# Substitutions in a minibinder against Bacillus subtilis MsrA

The target was the peptide methionine sulfoxide reductase MsrA from Bacillus subtilis.

Target sequence: MSEKKEIATFAGGCFWCMVKPFDEQPGIEKVVSGYTGGHTENPTYEEVCSETTGHREAVQITFHPDVFPYEKLLELFWQQIDPTDAGGQFADRGSSYRAAIFYHNDKQKELAEASKQRLAESGIFKDPIVTDILKAEPFYEAEGYHQHFYKKNPAHYQRYRTGSGRAGFISEHWGAK

Starting binder sequence: SEEDARMEARYERMARAVLRIAASLQRQMRETGSGLRRAELRRQYQRALKTLKGLFNKQMHLRQ

In silico complex, binder last:
């Protein structure tokens, strides 16, 4: 077992949909839904949804990089989002749903920037890649009933993931995931 | 409680109705040749999904 732990933080729109891709894999210790990037402390879900706090819905991942490298987290992240969308993600519009990578150290910043460049060069997307790469800020855990939404509310999870347009987008660009 | 179960069922019925509306809007967006009409339908679809998310949140509060 690796002694090293790192933290990764990603905003990919509705955090109900951003936990399952990372959860319960070797080297992933935990995945937490929350809020970050804003100017208020201890925000509630309702406050963040009002778009007055500057916070984005995000997930924070505790991982062991020698078992599950940060580069693999980046690959999964890019597969979950529309990286050409500056106004939100899928049906979820507004600043609290904008995608971002929040780096916790210089190496994460370098790897994130390189992965963004590779995605742009891949030709998979016709429009520019606009996903923010930002320095990590304090992360506030979301209310308990939001945590692991996909397990607690599997029918709602599938309905929203499909209805919002996320599932179709992922299938179109990456295959069924 | 029986009251909570009744409210949960009500929210579930409303969510199912909203999902049917959303599916109809998606079909109309695929079928229209008008860019203006499609943009209007997309706005209606986004509002329907916002309503759906609100209903799911109400159901989750009852489960607390």
């Amino acid at each position: 077992m690796s002694e090293k732990k790192e933290i990764a933080t990603f905003a990919g729109g509705c955090f109900w949909c951003m936990v399952k891709p990372f959860d319960e894999q070797p080297g992933i210790e935990k995945v937490v839904s929350g809020y970050t990037g804003g100017h208020t402390e201890n925000p509630t879900y309702e406050e963040v949804c009002s778009e007055t706090t500057g916070h984005r819905e995000a997930v924070q991942i505790t991982f062991h990089p020698d078992v599950f490298p940060y580069e693999k987290l980046l690959e999964l992240f890019w597969q979950q989002i529309d990286p050409t969308d500056a106004g939100g993600q899928f049906a979820d519009r507004g600043s609290s749903y904008r995608a971002a990578i929040f780096y916790h150290n210089d190496k994460q910043k370098e790897l994130a920037e390189a992965s963004k460049q590779r995605l742009a060069e891949s030709g998979i997307f016709k429009d520019p890649i606009v996903t923010d790469i930002l320095k990590a800020e304090p992360f506030y855990e979301a209310e308990g009933y939001h945590q692991h939404f996909y397990k607690k509310n599997p029918a709602h999870y599938q309905r929203y993931r499909t209805g919002s347009g996320r599932a179709g987008f992922i299938s179109e660009h990456w295959g069924a995931k | 409680s029986e009251e909570d179960a009744r409210m949960e069922a009500r929210y579930e019925r409303m969510a199912r109705a909203v999902l049917r509306i959303a599916a109809s809007l998606q079909r109309q967006m695929r079928e229209t040749g008008s860019g203006l009409r499609r943009a209007e339908l997309r706005r209606q679809y986004q509002r329907a999904l916002k309503t759906l998310k609100g209903l799911f949140n109400k159901q989750m509060h009852l489960r607390q």

All structures and changes in binding described here were computed, not measured.

1. The starting binder was the first template, and Q26F replaced its Gln26, a helix 1 residue that only grazed target Gly163. For this variant, the predicted strength of binding shrank sharply. The complex could not be modelled reliably, so no contacts were available to explain the loss, and Gln26 was retained.

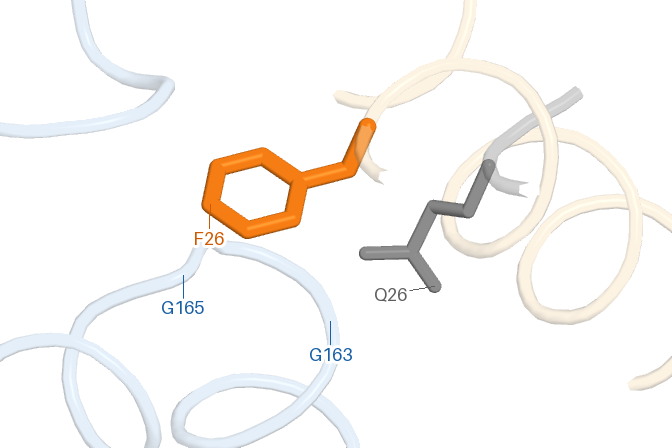
Q26F is shown near target Gly163 and Gly165, with the old side chain in gray, the new one in orange and target residues in blue. Each close-up shows one of several predicted models, with close polar atoms joined by dashes; only those that persist from model to model count as bonds in the text.

2. M60Q put an amide in place of Met60, which lay in binder helix 2 against target Trp16, Tyr145, Phe149 and Asn153. The variant's computed affinity decreased greatly, and the template was unchanged. No dependable binding arrangement emerged, perhaps because this largely aromatic patch could not repay the cost of stripping water from a polar group.

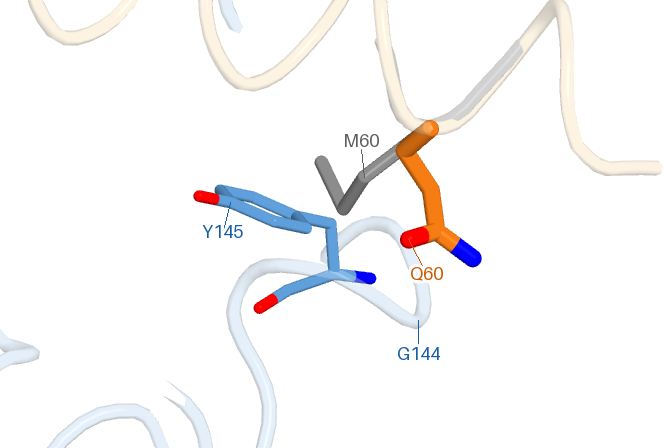
M60Q is shown near target Gly144 and Tyr145, with the old binder superimposed on the new pose.

3. N57Y enlarged Asn57 of binder helix 2, which touched target Trp16 and Tyr45 and hydrogen-bonded to the latter. As a consequence, modelled binding worsened. The new ring reached target Tyr45, Glu46, Tyr145 and His146, hydrogen-bonding to Glu46 and Tyr145, but missed Trp16. Binder Phe56 also lost contact with target Arg159 and Tyr160, suggesting that accommodating the ring cost more than its bonds returned. Asn57 stayed.

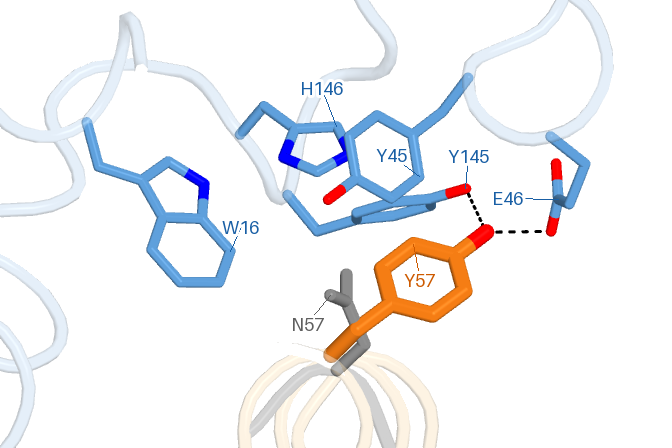
N57Y is shown among target Trp16, Tyr45, Glu46, Tyr145 and His146.

4. N57E exchanged the same asparagine, beside target Trp16 and Tyr45, for a longer, acidic residue. In the model, this appeared to leave the binder worse at binding, and it was not kept. Glutamate preserved both contacts and the hydrogen bond, so these did not explain the result. Partial burial of a charge was one possible cost.

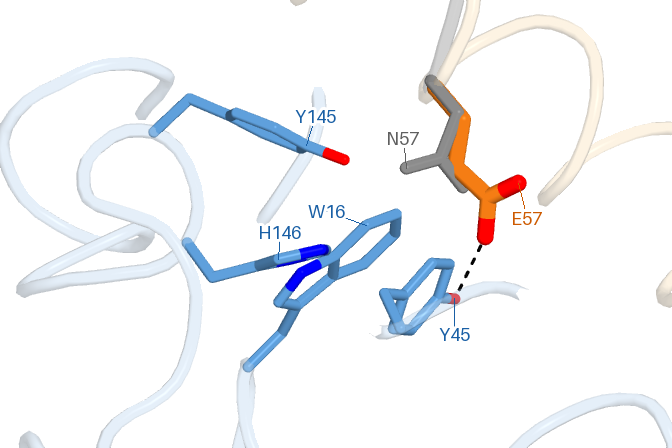
N57E is shown with target Trp16, Tyr45, Tyr145 and His146.

5. Q59I replaced Gln59 of binder helix 2, which rested against target His156 and hydrogen-bonded to it. Placed in the template, the substitution gave a large favorable shift in predicted binding. Ile59 still touched His156, while binder Glu12 took over the hydrogen bonding, and binder Arg16 no longer lay close to the like charge of target Arg159. A branched hydrocarbon probably covered the histidine ring better than a flexible amide had. This variant became the template.

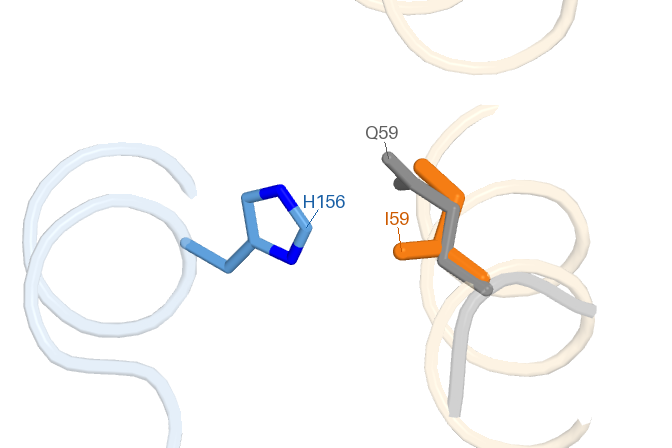
Q59I is shown beside target His156.

6. N57A removed the amide through which binder Asn57, lying against target Trp16, hydrogen-bonded to target Tyr45. Within the new template, the change greatly decreased computed affinity and was set aside. Alanine reached only Trp16, and farther along the helix binder Leu49 parted from target Tyr160 and Gly163. The asparagine may therefore have helped to seat the helix as well as supplying a local bond.

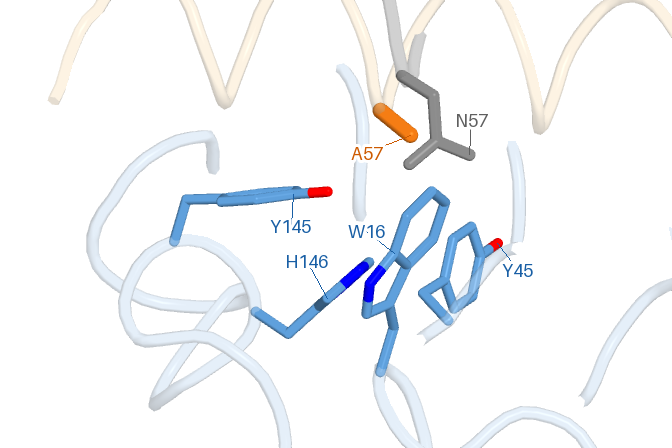
N57A is shown with target Trp16, Tyr45, Tyr145 and His146.

7. N57E was tried again, now alongside Ile59, replacing the binder amide that met target Trp16 and Tyr45. For this variant, the expected strength of binding fell slightly, and the template stood. Both contacts and the hydrogen bond to Tyr45 again survived, leaving the added charge or length as a plausible but unproven cause.

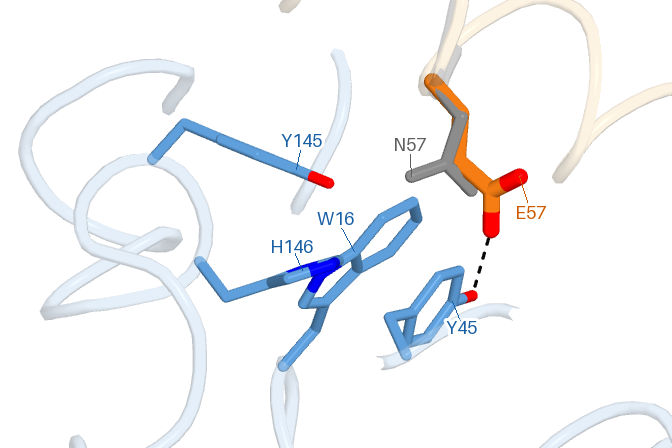
N57E is shown in the Ile59 template near target Trp16, Tyr45, Tyr145 and His146.

8. F56H introduced a smaller, more polar ring at Phe56 of binder helix 2, which nestled among target Trp16, His156 and Tyr160. The variant's predicted affinity dropped steeply. The binder could no longer be placed on the target with confidence, which suggested that a nonpolar ring in this aromatic cluster anchored the complex. Phe56 was retained.

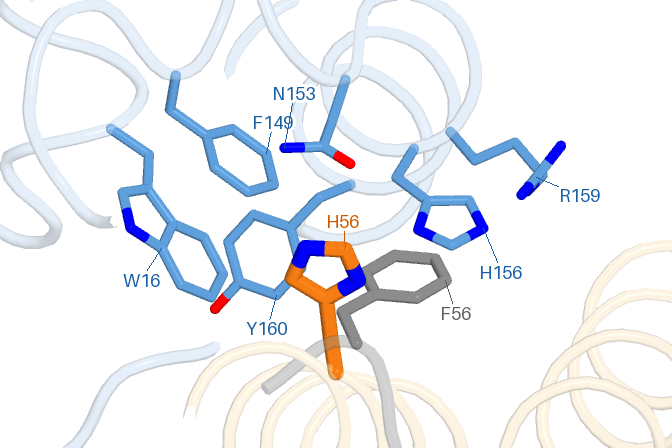
F56H is shown among target Trp16, Phe149, Asn153, His156, Arg159 and Tyr160.

9. L19E placed a carboxylate at Leu19 of binder helix 1, which leaned on target Arg159. The modelled consequence was that binding improved. Glu19 formed a salt bridge with Arg159, and binder Phe56 regained a contact with that arginine that had lapsed with Q59I. An opposite charge apparently suited the guanidinium group better than a hydrocarbon did. The template now carried Q59I and L19E.

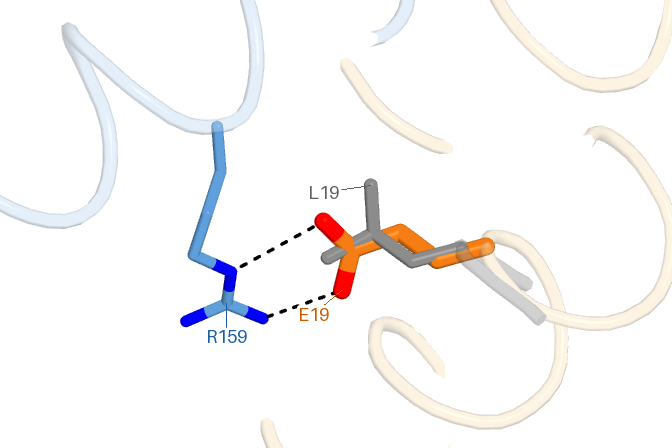
L19E is shown beside target Arg159.

10. N57A was repeated in this template, shortening the binder residue that touched target Trp16 and Tyr45. In the model, it appeared to leave the binder poorer at engaging the target, so Asn57 remained. Alanine again kept only the Trp16 contact, and the binder's own Tyr45 lost a hydrogen bond to the backbone of target Ser164. A methyl group presumably could not replace the reach and polarity of the amide.

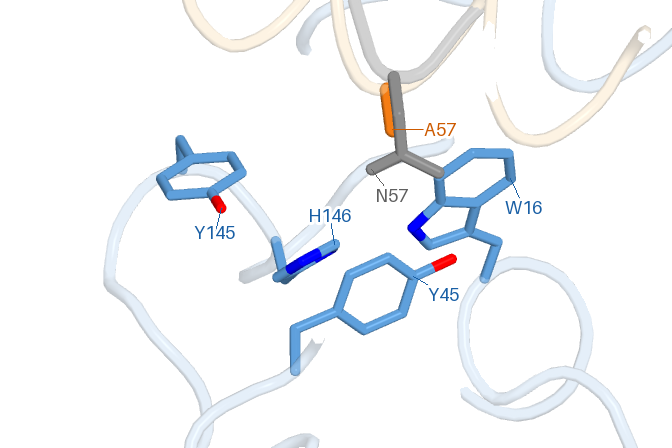
N57A is shown in the Glu19 and Ile59 template near target Trp16, Tyr45, Tyr145 and His146.

11. H61K replaced His61, near the end of binder helix 2, which touched and hydrogen-bonded to target Tyr145. Placed in the template, it left predicted binding about where it was. Lysine still lay against Tyr145 but traded the hydrogen bond for a salt bridge with target Glu46, possibly an exchange of similar worth. The substitution was not carried forward.

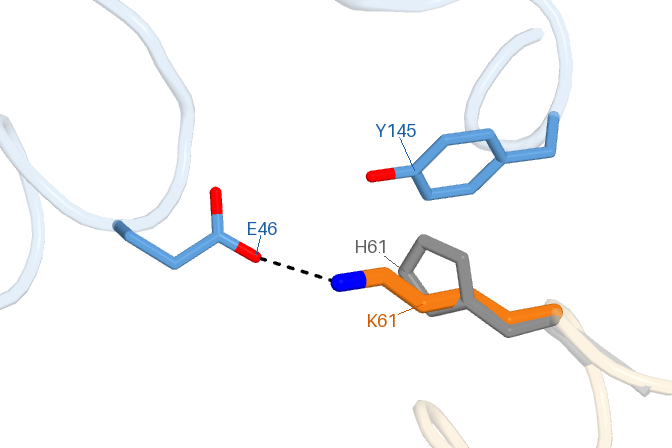
H61K is shown with target Glu46 and Tyr145.

12. K53L removed the charge of Lys53 in binder helix 2, which contacted target Cys14, Trp16 and Tyr160, formed a salt bridge with Asp92 and hydrogen-bonded to Tyr97. Within the binder, the change scarcely altered computed affinity. Leucine kept only the Trp16 and Tyr160 contacts. The lysine's polar bonds may have done little more than offset the cost of desolvating its charge, leaving nonpolar contact as the main contribution. The template kept Lys53.

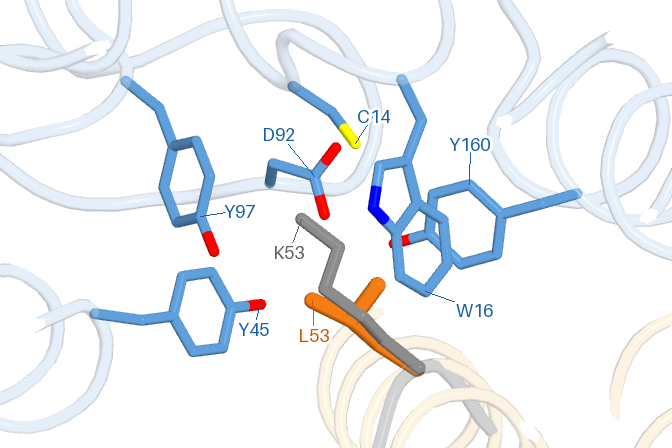
K53L is shown among target Cys14, Trp16, Tyr45, Asp92, Tyr97 and Tyr160.

13. L52W put an indole ring at Leu52 of binder helix 2, which touched target Tyr160. For this variant, the predicted strength of binding declined greatly. Tryptophan reached target Trp16 and His156 as well as Tyr160, but the binder shifted. Its Glu12 and Glu19 lost their salt bridges to target Arg159, and Glu12 lost its hydrogen bond to His156. The bulky ring seemed to gain its contacts at the expense of helix 1, and it was not adopted.

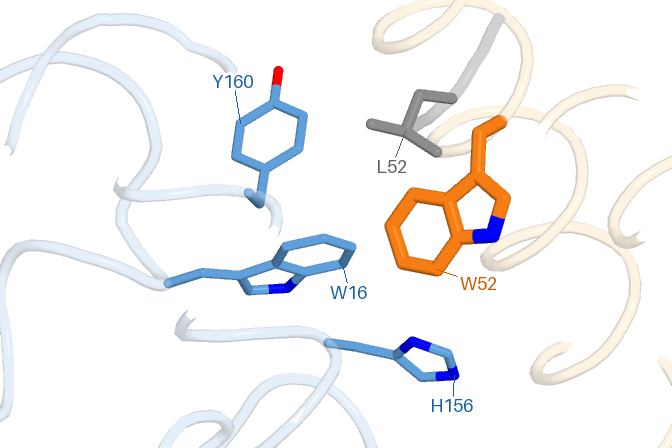
L52W is shown with target Trp16, His156 and Tyr160.

14. L49F enlarged Leu49 of binder helix 2, which sat against target Ala91, Tyr160, Gly163 and Ser164. The variant's modelled affinity decreased, and Leu49 was retained. Phenylalanine touched the same residues, but binder Leu52 and Lys53 both parted from target Tyr160, and binder Tyr45 lost its bond to the backbone of target Ser164. The ring was probably too large for the site and propped its neighbors away.

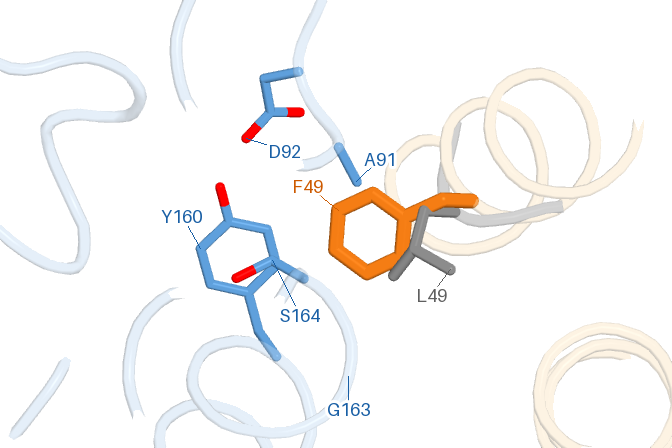
L49F is shown among target Ala91, Asp92, Tyr160, Gly163 and Ser164.

15. Y45Q replaced Tyr45 of binder helix 2, which touched target Ala91 and hydrogen-bonded to the backbone at Gly163 and Ser164. The computed result was that binding held roughly steady. Glutamine kept the Gly163 bond, binder Gln26 added another to the same residue, and binder Gln46 picked up the Ala91 contact. These neighbors may have compensated for the missing ring. The template was left as it was.

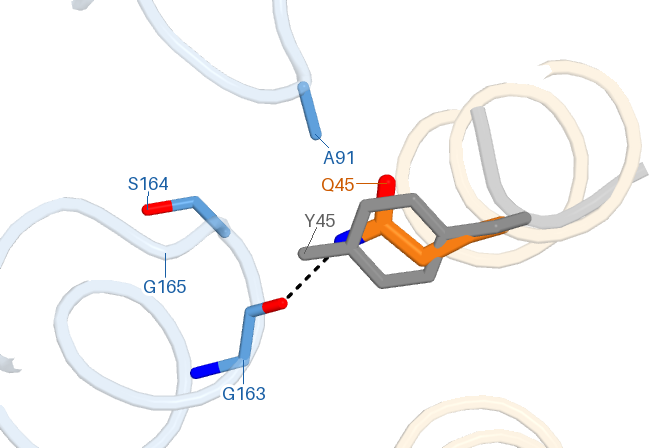
Y45Q is shown near target Ala91, Gly163, Ser164 and Gly165.

16. M60A trimmed binder Met60, which in this template lay against target Tyr145 and Phe149. In the model, it appeared to leave the binder slightly better at binding. Alanine kept both contacts, while binder Asn57 came against target Tyr145 and moved its hydrogen bond there from target Tyr45. A small nonpolar residue may have let the helix settle closer without the polar burden of the glutamine in variant 2. The substitution was kept.

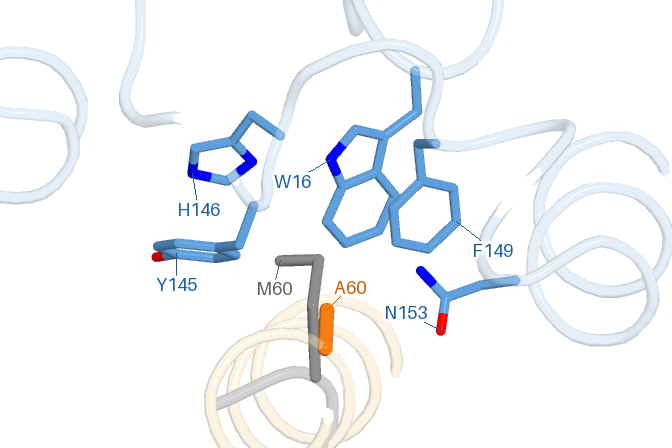
M60A is shown among target Trp16, Tyr145, His146, Phe149 and Asn153.

The best design overall combined L19E, Q59I and M60A. Its interface was modelled with confidence, and it was predicted to bind far better than the starting binder.

Final binder sequence: SEEDARMEARYERMARAVERIAASLQRQMRETGSGLRRAELRRQYQRALKTLKGLFNKIAHLRQ

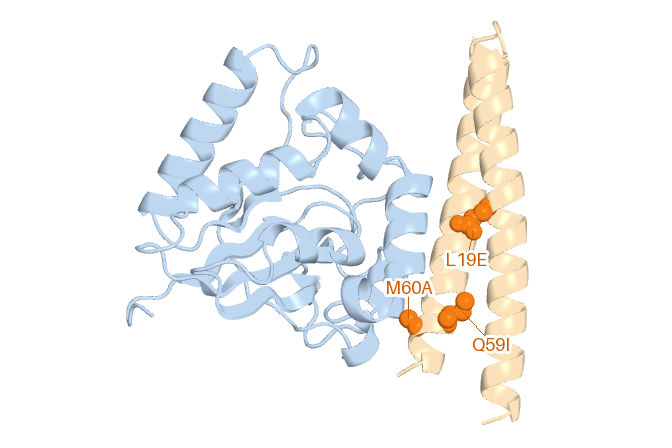
The final complex is shown with the target in pale blue, the binder in pale orange and the side chains changed by L19E, Q59I and M60A as orange spheres.

The predictions favored a binder whose helix 2 laid nonpolar side chains of fitting size across the target's aromatic surface. Binder Phe56 appeared central, against target Trp16, His156 and Tyr160, with leucines at 49 and 52 beside Tyr160 and isoleucine at 59 on His156. At binder position 60, facing target Tyr145 and Phe149, alanine had a slight edge over methionine. Polar groups were favored in particular places: asparagine at 57, touching target Trp16 while bonding to a nearby tyrosine, and glutamate at 19, joining binder Glu12 opposite target Arg159.

Binder positions 45, 53 and 61 were more forgiving, accepting glutamine, leucine and lysine, respectively. The predictions disfavored bulky aromatic residues at 26, 49, 52 and 57, histidine at 56, glutamine at 60, and alanine or glutamate at 57. Larger side chains that reached more of the target still lowered predicted binding when contacts elsewhere were lost.